# Reading a nanobody interface through its mutants

Target sequence: MSFRPSRRRDRRMMGRAHSLARLNHGLTGINPSVGCIILDSDGHVVGAGVTGLGGRPHAEEVALDEAGAAARGGTAYVTLEPCRERSQGGKSCSVKLLEAGIARVVCAIDDPHPVANGGIRALRDAGIEVRIGLGQRESRRLYRKFFASLL

Starting nanobody sequence: QVQLVESGGGLVQAGGSLRLSCAASGAIFSGAVFTWFRQAPGKEREFVAAVPWDIPVATYLPSVKGRFTISRDNAKNTVYLQMSSLKPEDTAVYYCGGQSGSSYGYVTEADYWGQGTQVTVSS

The target is diaminohydroxyphosphoribosylaminopyrimidine deaminase / 5-amino-6-(5-phosphoribosylamino)uracil reductase from Pseudomonadota. Its site includes helical residues R16, L20, R22, L23 and N24, the following loop H25–L27, and a helical patch at E138, R141 and L142. The binder's CDR2 covers L20 and L23, while CDR3 reaches R22, the loop and the patch.

Every structure and outcome here is a computer prediction, with no laboratory measurement behind it. Numbering runs sequentially along each chain, without an antibody scheme. All mutations are in the binder, and the baseline is the best design so far.

## 1. G105Y

G105 in CDR3 only grazes target H25. Would ordering G105Y give me a better binder?

Result: No, a far worse one is predicted. No reliable pose emerges. The loop may need glycine's small size or backbone freedom here.

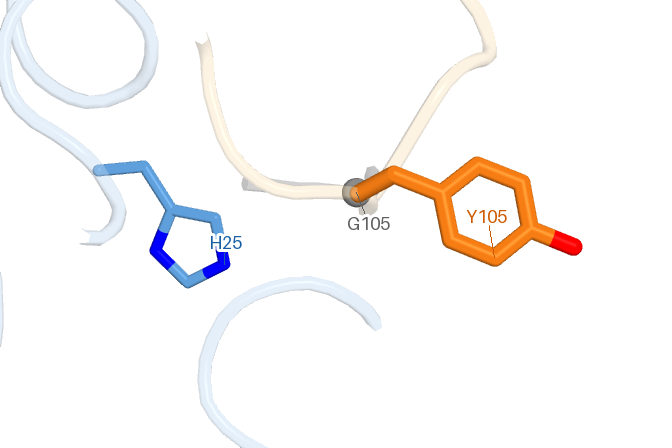
G105Y near target H25, with the old side chain gray, the new one orange and target residues blue. Only one of the repeated predictions is pictured each time, with dashes for its possible hydrogen bonds; the description keeps to bonds found in a majority of the models.

## 2. Y106S

Y106 in CDR3 lies against target H25, G26 and K145. What is the expected binding outcome of Y106S?

Result: Probably improved binding, and this becomes the baseline. Serine hydrogen-bonds to the target's H25 backbone. Binder F29 gains target R22, and binder P52 and D54 gain target S19, while two other contacts lapse. Removing the ring may let the binder settle differently.

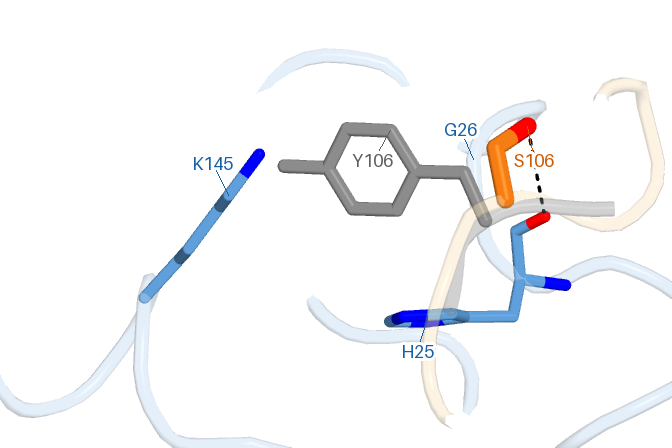
Y106S with target H25, G26 and K145.

## 3. V51L/D54P/T59S

In CDR2, V51 brushes target L23, D54 hydrogen-bonds to S19, and T59 contacts L23, N24 and L53, hydrogen-bonding to N24. How does V51L/D54P/T59S rate for affinity?

Result: Strongly negative, most likely. The complex cannot be modelled with confidence. Proline removes a polar side chain and serine loses threonine's methyl group, but no single cause can be picked out.

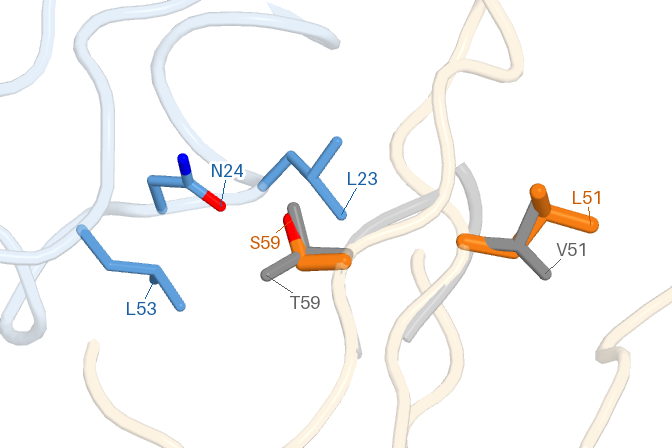
T59S and V51L laid onto the earlier pose, with target L23, N24 and L53.

## 4. G105W/S106P

G105 skims target H25, and S106 hydrogen-bonds to that residue's backbone. Is G105W/S106P worse at binding than the baseline?

Result: Yes, it is predicted to be far worse, with no dependable pose. Tryptophan may repeat tyrosine's problem at 105, so proline's own effect is unknown.

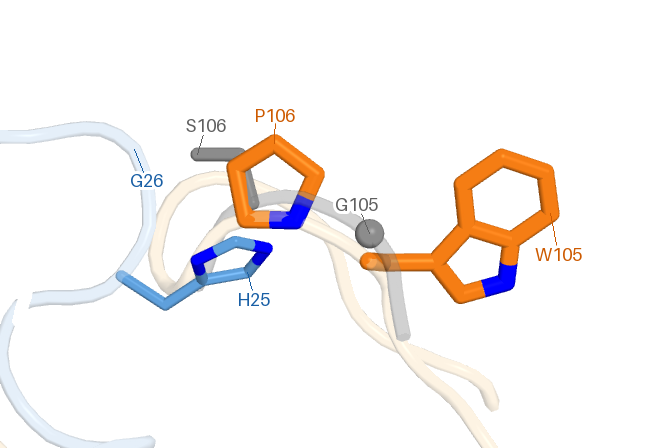
S106P and G105W with target H25 and G26.

## 5. I55P/G105S

I55 in CDR2 rests on target L20, and G105 is at the edge of H25. Would I55P/G105S give me a better binder?

Result: No, the prediction is much worse. P55 touches target R16 and L20, and S105 still only grazes H25. Binder D54 trades its S19 hydrogen bond for a salt bridge to target R16. These contacts do not explain the drop, though either mutation could alter a loop's shape.

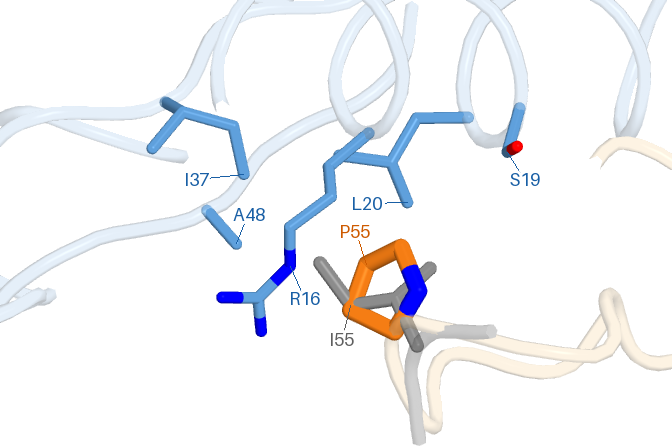
I55P with target R16, S19, L20, I37 and A48.

## 6. D54N/I55L/Y104H

D54 bonds to target S19 and I55 touches L20. Y104 in CDR3 lies on target E138, R141 and L142, hydrogen-bonding to E138 and, through its own backbone, to H25. What is the expected outcome of D54N/I55L/Y104H?

Result: Probably greatly diminished binding. No convincing pose is found. Histidine may be too short to fill tyrosine's place, although the CDR2 mutations could also contribute.

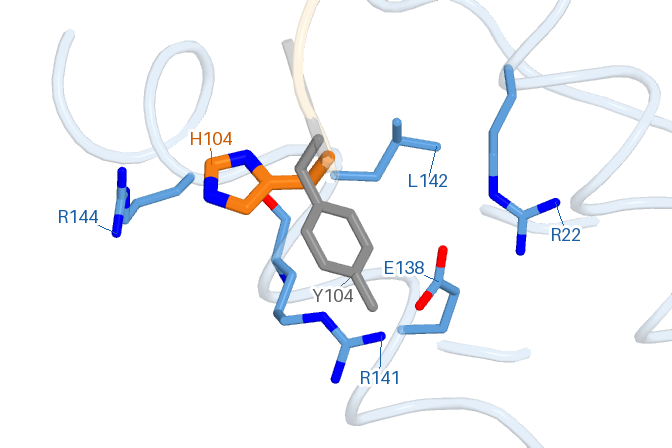
Y104H with target R22, E138, R141, L142 and R144.

## 7. P52L/V107E

P52 in CDR2 contacts target S19 and L23. V107 in CDR3 touches L23 and L27 and pairs backbones with H25. Is P52L/V107E positive, negative or null for affinity?

Result: Very negative, most likely. The binder adopts a different pose, with L52 on target R16 and E107 lacking any stable partner. Extra bulk or charge beside the target's leucines may displace it.

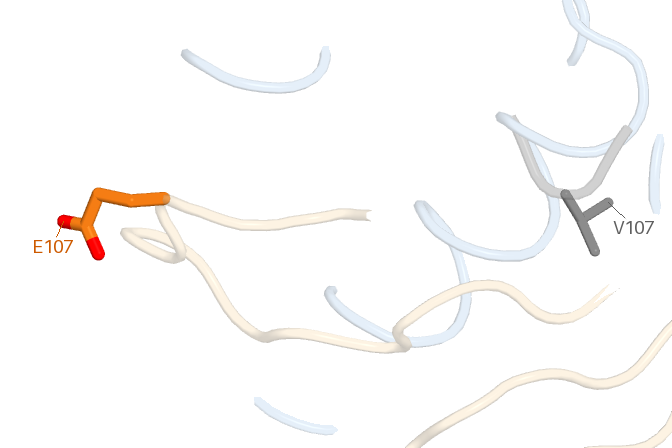
V107E with the old binder laid onto the new pose, and no target residue near enough to draw.

## 8. G31N

G31 in CDR1 lightly touches target S19 and R22. Is G31N worse at binding than the baseline?

Result: Yes, far worse in the prediction. The N31 backbone hydrogen-bonds to target R22, but binder F29 loses R22 and binder T59 loses target L53. Asparagine may shift the fit in these surroundings, though the contacts hardly account for so large a drop.

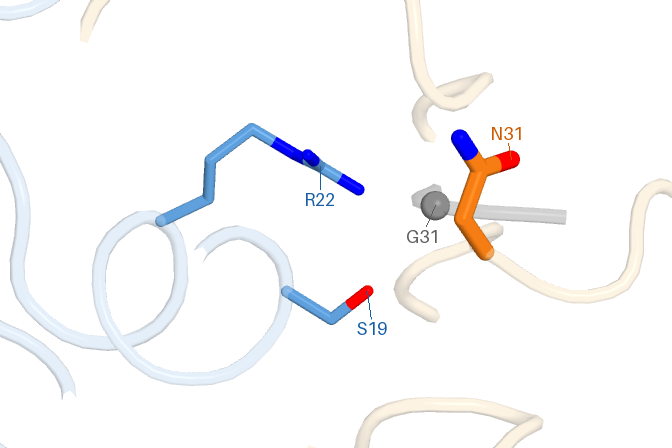
G31N with target S19 and R22.

## 9. S103V/Y104L/S106Q

In CDR3, the S103 backbone bonds to target R22, Y104 covers the E138 patch, and S106 bonds to H25. Would ordering S103V/Y104L/S106Q get me a better binder?

Result: No, expect a much worse one. No trustworthy pose remains. Leucine lacks tyrosine's ring and hydroxyl, a plausible cause that cannot be separated from the neighboring mutations.

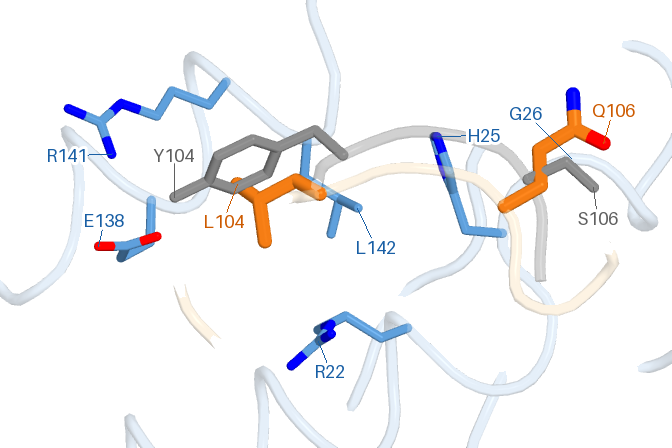
Y104L and S106Q with target R22, H25, G26, E138, R141 and L142.

## 10. G31A/I55V/A58L

G31 brushes target S19 and R22, I55 sits on L20, and A58 in CDR2 grazes L23. What binding outcome is expected from G31A/I55V/A58L?

Result: Probably sharply diminished binding, without a reliable pose. Valine shortens a hydrophobic contact and leucine may crowd CDR2, but neither is tested alone.

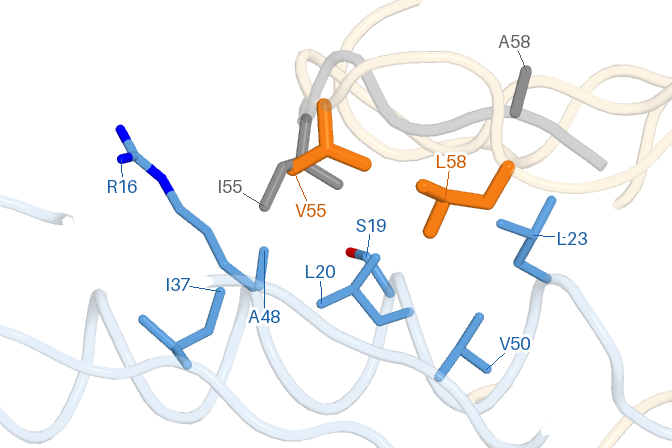
I55V and A58L laid onto the earlier pose, with target residues including L20, L23, I37 and A48.

## 11. G31N/P52A/V107S

G31 skims target S19 and R22, P52 rests on S19 and L23, and V107 contacts L23, L27 and the H25 backbone. How does G31N/P52A/V107S rate for affinity?

Result: Positive, most likely, and all three enter the baseline. N31 touches target G15 and bonds through its backbone to R22, while A52 makes only light contact. S107 touches target N24, keeps the backbone pairing with H25 and adds another hydrogen bond to that backbone.

G31N alone fares badly, so its companions evidently matter. Small side chains at 52 and 107 may allow a fit that leucine and glutamate do not.

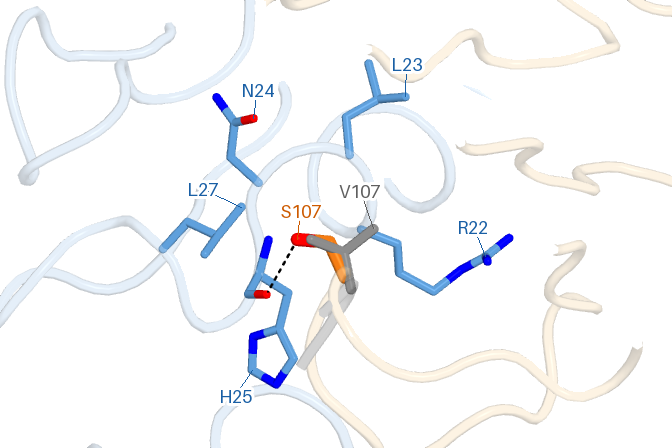
V107S with target R22, L23, N24, H25 and L27.

## 12. A32I/T59L/S103A

A32 in CDR1 and S103 both graze target R22. T59 contacts L23 and N24 and hydrogen-bonds to N24. Is A32I/T59L/S103A worse at binding than the baseline?

Result: Yes, it is computed to be much worse, and its pose is unresolved. Leucine has no hydroxyl to offer target N24, and isoleucine may crowd R22. Either could be responsible.

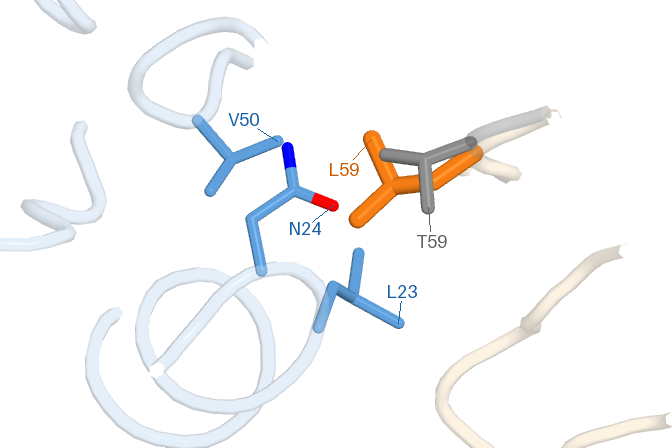
T59L laid onto the earlier pose, with target L23, N24 and V50.

## 13. I55N

I55 now nestles against target R16, L20 and I37. Would I55N give me a better binder?

Result: No, a far worse one is predicted. N55 keeps only R16, and binder V33 loses target R22. A polar amide probably suits the oily L20 and I37 surface poorly. The mutants carrying proline, leucine or valine also fall short, so shape may matter too, though each has other mutations.

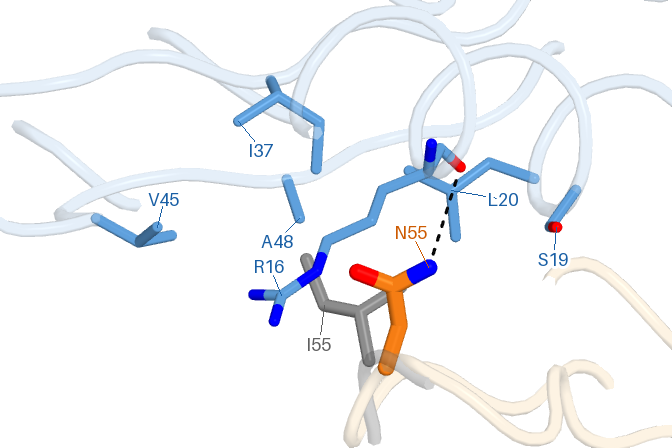
I55N with target R16, S19, L20, I37, V45 and A48.

## 14. I28T/S106P

I28 in CDR1 has no lasting target contact, and S106 now leans on target H25. What is the expected binding outcome of I28T/S106P?

Result: Probably improved binding, and both join the baseline. T28 makes no steady contact, and P106 only brushes target H25 and G26. Binder A52 gains target L23, Y104 gains E138, and S107 bonds to the L23 backbone, while V33 loses R22.

Proline may steady CDR3, though T28 could share the credit. Its tolerance here points to tryptophan as the likelier problem in mutant 4.

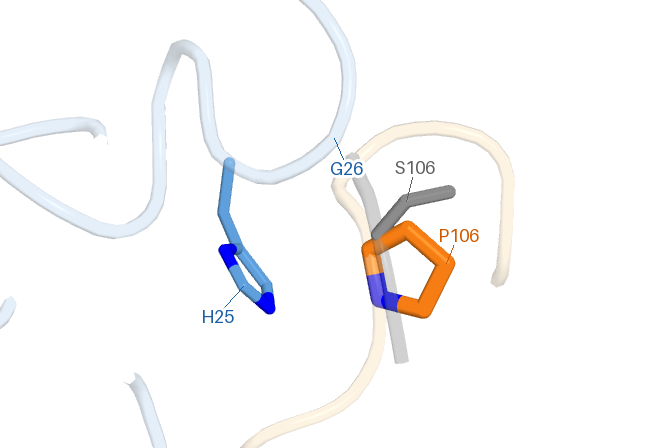
S106P with target H25 and G26.

## 15. D54E/S107G

D54 touches target R16, and S107 hydrogen-bonds to the L23 and H25 backbones. Is D54E/S107G positive, negative or null for affinity?

Result: Negative, most likely, so the baseline stands. E54 forms a salt bridge with target R16, but G107 keeps only the backbone pairing with H25. Binder I55 moves from target L20 to V45, and binder Y104 loses L142 and its H25 bond. Losing serine's hydroxyl may loosen CDR3 more than the salt bridge helps.

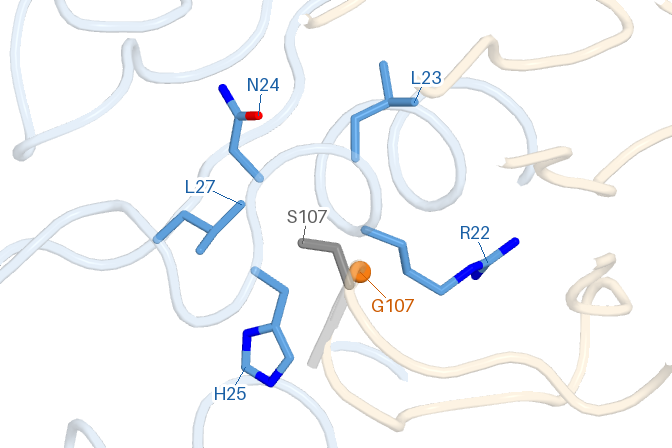
S107G with target R22, L23, N24, H25 and L27.

## What the target asks of a binder

The best design is mutant 14, which carries I28T/G31N/P52A/Y106P/V107S. Its interface is modelled with confidence, and it is predicted to bind far better than the start.

Final sequence: QVQLVESGGGLVQAGGSLRLSCAASGATFSNAVFTWFRQAPGKEREFVAAVAWDIPVATYLPSVKGRFTISRDNAKNTVYLQMSSLKPEDTAVYYCGGQSGSSYGPSTEADYWGQGTQVTVSS

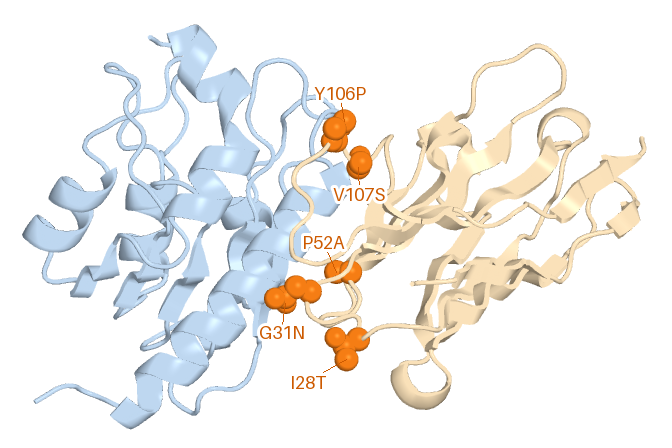
The final complex, with the target pale blue, the binder pale orange and side chains that differ from the start as orange spheres.

The predictions favor hydrophobic cover for target L20, L23 and I37, supplied by binder V33, A52, I55 and V57, with framework F47 on target L27. They favor keeping binder T59 for target N24, and Y104 for the E138, R141 and L142 patch, although both are only ever changed in combination.

Target R22 takes hydrogen bonds from the binder's backbone at 31 and 101. Along the target's L23–H25 backbone, the preferred CDR3 has glycine at 105, a compact serine or proline at 106, and serine at 107. Asparagine at 31 is favored only in the company of A52 and S107.

The predictions argue against bulk at binder 105, a polar residue at 55, and larger or charged residues at 52 and 107 together. A new salt bridge to target R16 is not enough by itself, since both mutants that gain one are predicted to bind worse.